A binder at this site had to cover a largely nonpolar patch of helix surface, made of leucine, methionine, phenylalanine and isoleucine, while also accommodating the asparagines and charged side chains among and beside them. The target was a bacterial nucleic acid-binding protein containing a PIN domain. All structures and binding effects described here were predicted by computation, and none was measured.

Target sequence: MIIIADSSPLITLALIDKLAVLEKLYRELYVPAAVFQEVTQAKKPFAETLKLFLDGRTKDVSNKLAVEMLSNDVGAGEAEAIVLGLEQRPSVVLIDDLKARKFAKINGLDVIGSMGILLKAKRVGLVEDIKPLIATLLLHDIRISTKIIDMTLQAAQEG

Starting binder sequence: SIKEDNELLVRILENMFRYLEEESKPFPGVEKIVLETVPKFRKLIKKFKDSKEALKAIFKDLMKFFDVIMAEIDRLEALAAQ

Predicted complex (target, then binder):
Amino acid sequence: MIIIADSSPLITLALIDKLAVLEKLYRELYVPAAVFQEVTQAKKPFAETLKLFLDGRTKDVSNKLAVEMLSNDVGAGEAEAIVLGLEQRPSVVLIDDLKARKFAKINGLDVIGSMGILLKAKRVGLVEDIKPLIATLLLHDIRISTKIIDMTLQAAQEG
Amino acid sequence: SIKEDNELLVRILENMFRYLEEESKPFPGVEKIVLETVPKFRKLIKKFKDSKEALKAIFKDLMKFFDVIMAEIDRLEALAAQ
């Protein structure tokens, strides 16, 4: 199963030092060029970590028109991740933004978010406790809705 | 190719139509509006499927309609939950 990642989940996983989980859960990880460029800019947090982690994992989107069409309603990284996902089936897209996730699902893509990655990792023994990881994310101003936090902790049996 | 690129755009538009049709089914007033409006979009797509600028304009108008319809469905679902 191939996973195609948007920028925000990569930053989230980098912050809690859980990028390696993606390599263990999925056979292949790709990012679109827009995502690679966004997360590896010199002034961005974790730019060097992500440059090393994503080395050799960039794929170009072929359908530039579809990207242009979607970019009015979702971010450029999200638009490229969705279109790349449609081009690379079967694939899972790693996206946290609710509008972008809905759009991906409407187009028949499998979608997972950062919290879904942590849950999957816990189920296979790669992560023990999710609650401290969420606390770290919140402390560093990563926005996670209370609803998503509660659902994640309940699913993890950490309520 | 340009033809293959436009075909993906049309598929994306058609998936949005199907979603609106399915999500509106529990709400007869909303469903009526969706069933009256979506064929007009489909006619425009059929007529202009070879024009990327036309497809982009159709998508922009569809997203305005989509947002209005989904907001109304959300409102009706909230009322039903009371």

The starting binder, which served as the first template, met the target with its first and third helices. On helix 1, D5, L8 and L9 lay around target N63, L65, A66, M69 and L86, while I12, N15, M16 and Y19 extended the interface to target F103, I106 and N107. On helix 3, K52, K56 and F59 followed the target helix from L65 to L70, and M63 and F66 reached target D73, F103 and I106. All substitutions were in the binder.

Y19R made the modelled interaction much weaker. The helix 1 tyrosine had rested against target I106, and with arginine there the binder could not be placed reliably on the target. A flexible, charged side chain was probably a poor substitute for a ring lying on an isoleucine.

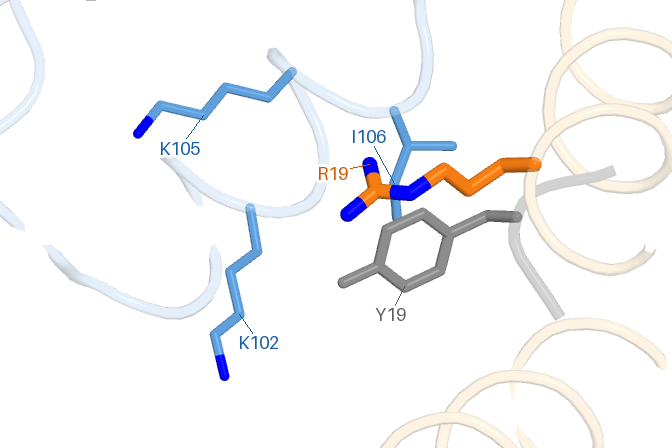
Y19R near target K102, K105 and I106, with the old side chain in gray, the new one in orange and target residues in blue. In every panel, a dashed line is a polar contact in that particular model; only those that persist from model to model count as bonds in the text.

L13H, also on helix 1, was predicted to stabilize the complex. The leucine had made no consistent contact with the target, whereas the histidine lay against target M69. Aromatic rings often pair well with methionine, which may explain the gain. This variant became the template.

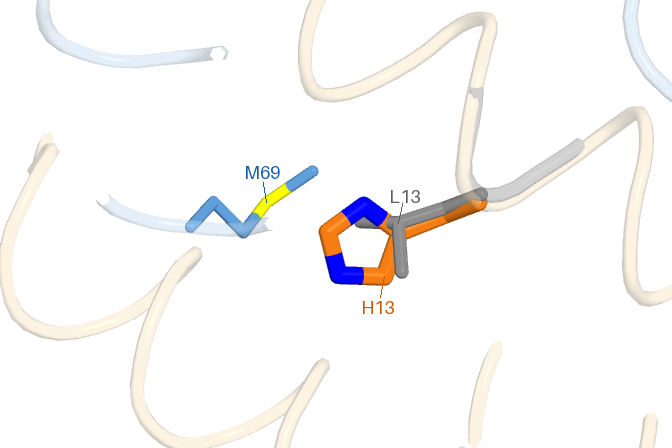
L13H beside target M69.

With L8M+K56I, the modelled interaction grew stronger. In the template, L8 on helix 1 touched only target N63, and the longer methionine reached target L86 as well. On helix 3, isoleucine gave up the lysine's salt bridge to target E68 but stayed against both E68 and M69. Better nonpolar packing was a plausible cause, although neither substitution could be credited alone. Both were carried forward.

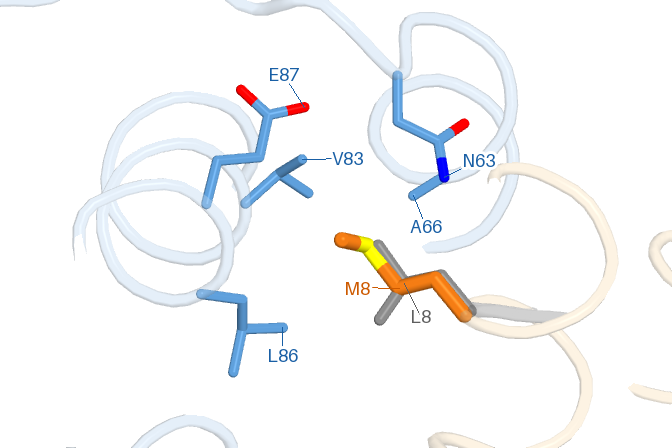
L8M among target N63, A66, V83, L86 and E87.

M16F strengthened the modelled interaction. Both side chains at this helix 1 position met target F103 and I106, so the gain came without a new partner. The broader, more rigid ring probably fitted those two nonpolar residues more fully than methionine had. F16 joined the template.

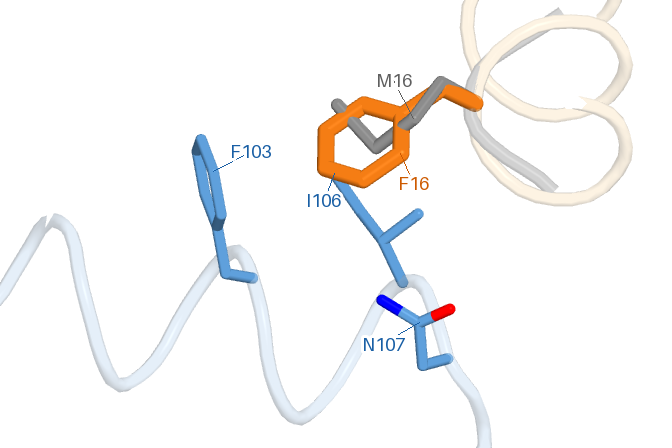
M16F facing target F103, I106 and N107.

L9F+M70W was predicted to destabilize the complex greatly. On helix 1, F9 kept the leucine's partners, target L65, A66 and M69. On helix 3, M70 had only grazed target K102, while tryptophan lay against both K99 and K102. Binder Y19 gained a hydrogen bond to target K102 and binder D67 a salt bridge to target K99, but binder I56 lost touch with target E68. These contacts did not explain so large a loss, though two bulkier residues may have strained the fit. Neither was kept.

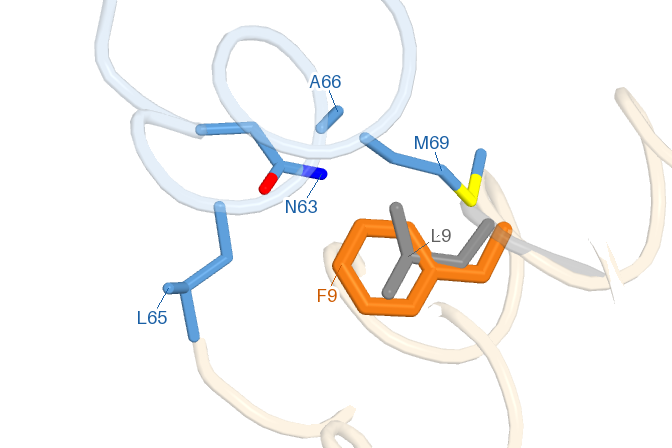
L9F beside target N63, L65, A66 and M69.

F16A left the modelled interaction far weaker. Alanine lost the ring's contact with target F103 and scarcely reached I106. Binder I12 also came away from target N107, while binder Y19 picked up target K102. Removing the ring presumably left a gap over the nonpolar patch, and the template retained F16.

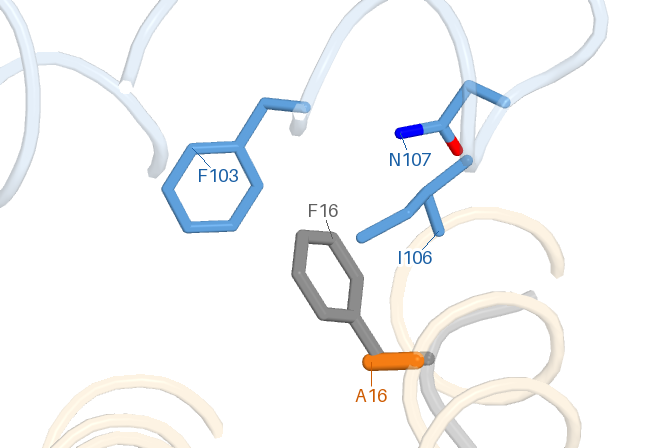
F16A facing target F103, I106 and N107.

For I12L+F16R, the prediction was a sharply destabilized complex. In the template, I12 on helix 1 touched target M69, L86 and N107, and F16 covered target F103 and I106. The variant gave no dependable bound arrangement to compare with this. Placing a charge against nonpolar residues was a likely cause, but the effect of I12L could not be separated, and both substitutions were dropped.

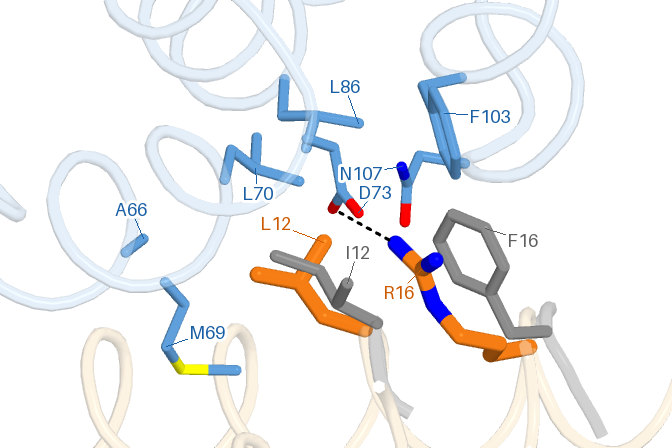
I12L+F16R with target A66, M69, L70, D73, L86, F103 and N107.

H13I+M70D left the modelled interaction about as strong as before. Isoleucine touched target M69 as histidine had, suggesting that this contact did not require a ring. Binder D70 formed a salt bridge with target K102, and binder D67 formed one with target K99, while binder M8 lost target L86. Gains and losses may have cancelled, or the charge pairs may have added little in competition with water. The template stayed as it was.

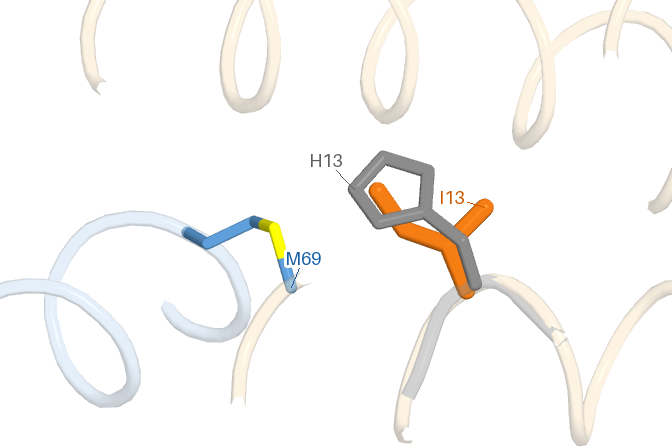
H13I beside target M69.

I56L made no appreciable difference to predicted stability. Both isomers lay against target E68 and M69, so this helix 3 position seemed indifferent to where the side chain branched. Isoleucine remained in the template.

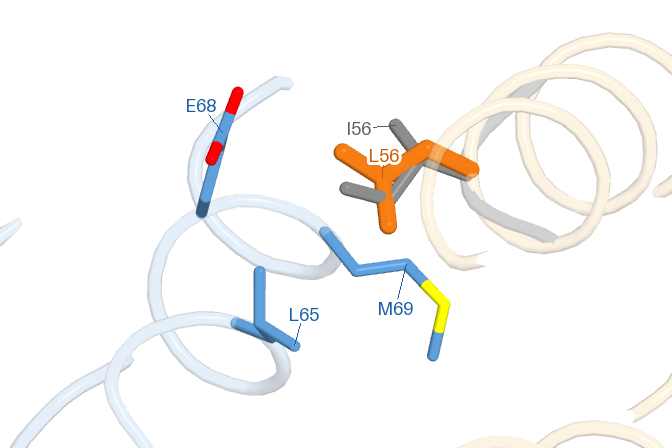
I56L near target L65, E68 and M69.

F16Y was predicted to destabilize the complex. The ring still met target F103 and I106, and the tyrosine added a hydrogen bond to target N107. However, binder I12 lost its contact with that asparagine, while binder Y19 gained one with target K102. The new bond may not have repaid the cost of taking a hydroxyl out of water and disturbing the neighbouring packing. Phenylalanine was retained.

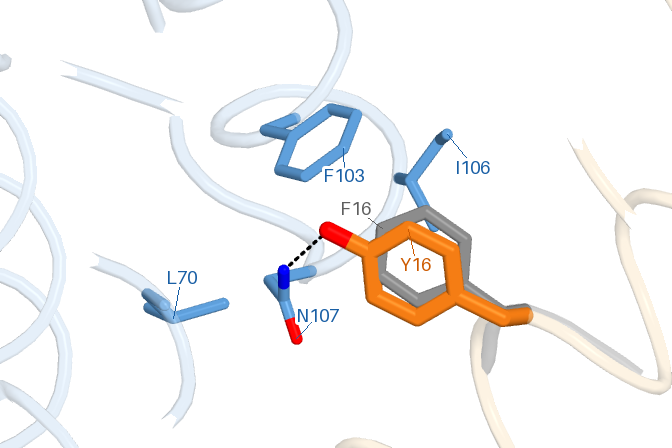
F16Y with target L70, F103, I106 and N107.

After F66Y on helix 3, the strength of the modelled interaction was essentially unchanged. Phenylalanine had touched target I106, and tyrosine touched F103 too. The added hydroxyl was apparently easier to accommodate here than at binder position 16, but it brought no clear benefit and was not adopted.

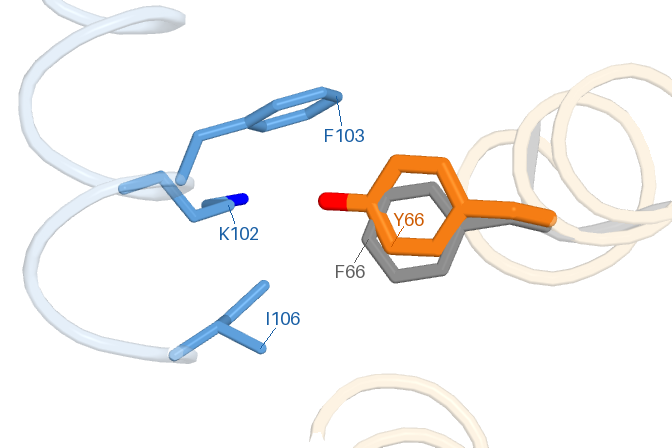
F66Y near target K102, F103 and I106.

I56R was predicted to be about neutral. Arginine kept the isoleucine's contact with target M69 and formed a salt bridge to target E68, as the original lysine had. The position seemed to accept either an aliphatic residue or a long basic one, perhaps because both offer a hydrocarbon stretch to the methionine. The template kept I56.

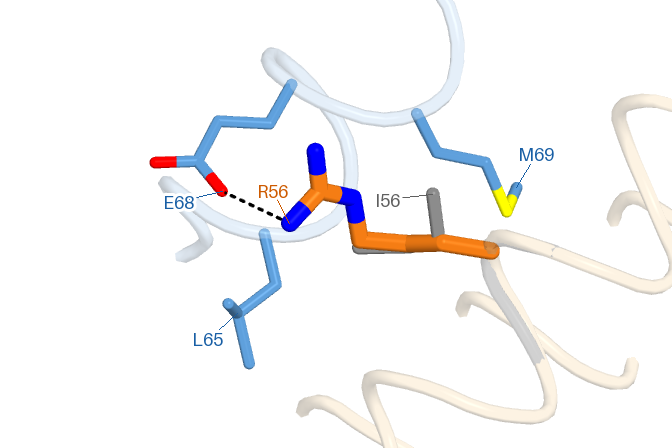
I56R near target L65, E68 and M69.

The modelled interaction held roughly level with L9T+F66M. Threonine lost the leucine's contact with target A66, kept L65 and M69, and made a hydrogen bond to target N63. Binder M66 leaned on target F103 where the phenylalanine had met I106. Elsewhere, binder M8 reached target E87, binder Y19 packed against and hydrogen-bonded to target K102, and binder D67 no longer sat near the like charge of target D73. These changes may have offset the lost nonpolar contacts, and the template was unaltered.

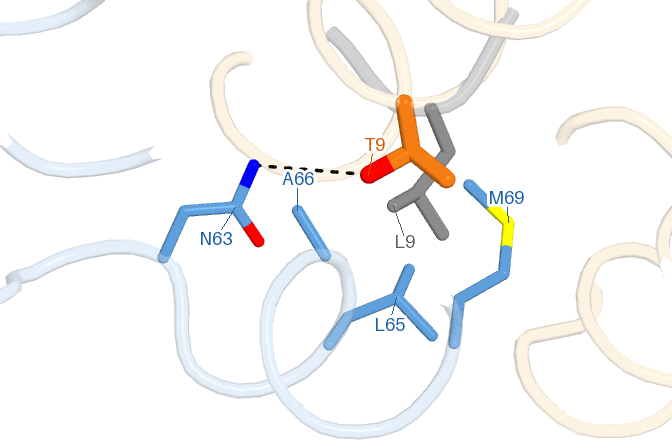
L9T beside target N63, L65, A66 and M69.

D5L, near the start of helix 1, left predicted stability much the same. The hydrogen bond to target N63 involved the backbone and survived the exchange, as did the packing against that residue. Leucine also reached target L65, but this contact at the end of the interface apparently counted for little. D5 stayed.

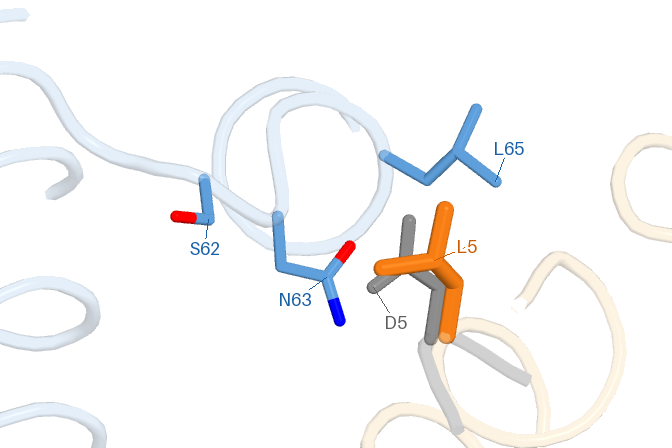
D5L near target S62, N63 and L65.

With F16L, the modelled interaction became weaker. Leucine still touched target F103 and I106, but binder I12 lost its contact with target N107. Nonpolar character alone seemed insufficient here, probably because a smaller, branched side chain could not reproduce the fit of the flat ring. The substitution was not kept.

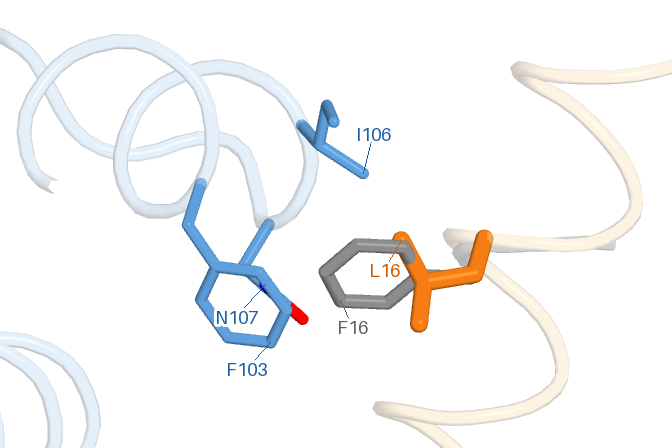
F16L facing target F103, I106 and N107.

The best design overall was L8M+L13H+M16F+K56I. Its interface was predicted with confidence, and its modelled interaction was far stronger than that of the starting binder.

Final binder sequence: SIKEDNEMLVRIHENFFRYLEEESKPFPGVEKIVLETVPKFRKLIKKFKDSKEALIAIFKDLMKFFDVIMAEIDRLEALAAQ

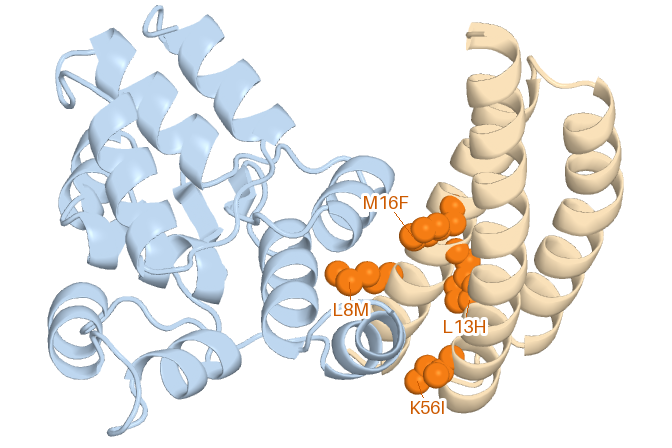
The whole final complex, with the target in pale blue, the binder in pale orange and the side chains that differ from the start as orange spheres.

The predictions favored a mostly nonpolar binder face spanning target M69, F103 and I106. The clearest preference was for phenylalanine at binder position 16: methionine, leucine and tyrosine all fared worse, and alanine far worse. Next to target I106, binder position 19 strongly favored tyrosine over arginine. At position 13, histidine, which reached target M69, was preferred to leucine, and isoleucine kept that contact in a neutral paired variant. Methionine at position 8 was favored together with K56I. Binder L9, I12, K52, F59 and M63 supplied further packing, and N15 hydrogen-bonded to target N107, although none of these was varied alone.

Other binder positions allowed more freedom in the models. Position 56 took isoleucine, leucine or arginine, position 66 took phenylalanine or tyrosine, and position 5 took aspartate or leucine. New salt bridges and hydrogen bonds were no reliable sign of improvement. The predictions argued against shrinking or adding polarity to binder F16, against replacing Y19 with arginine, and against placing bulky aromatics at positions 9 and 70 together.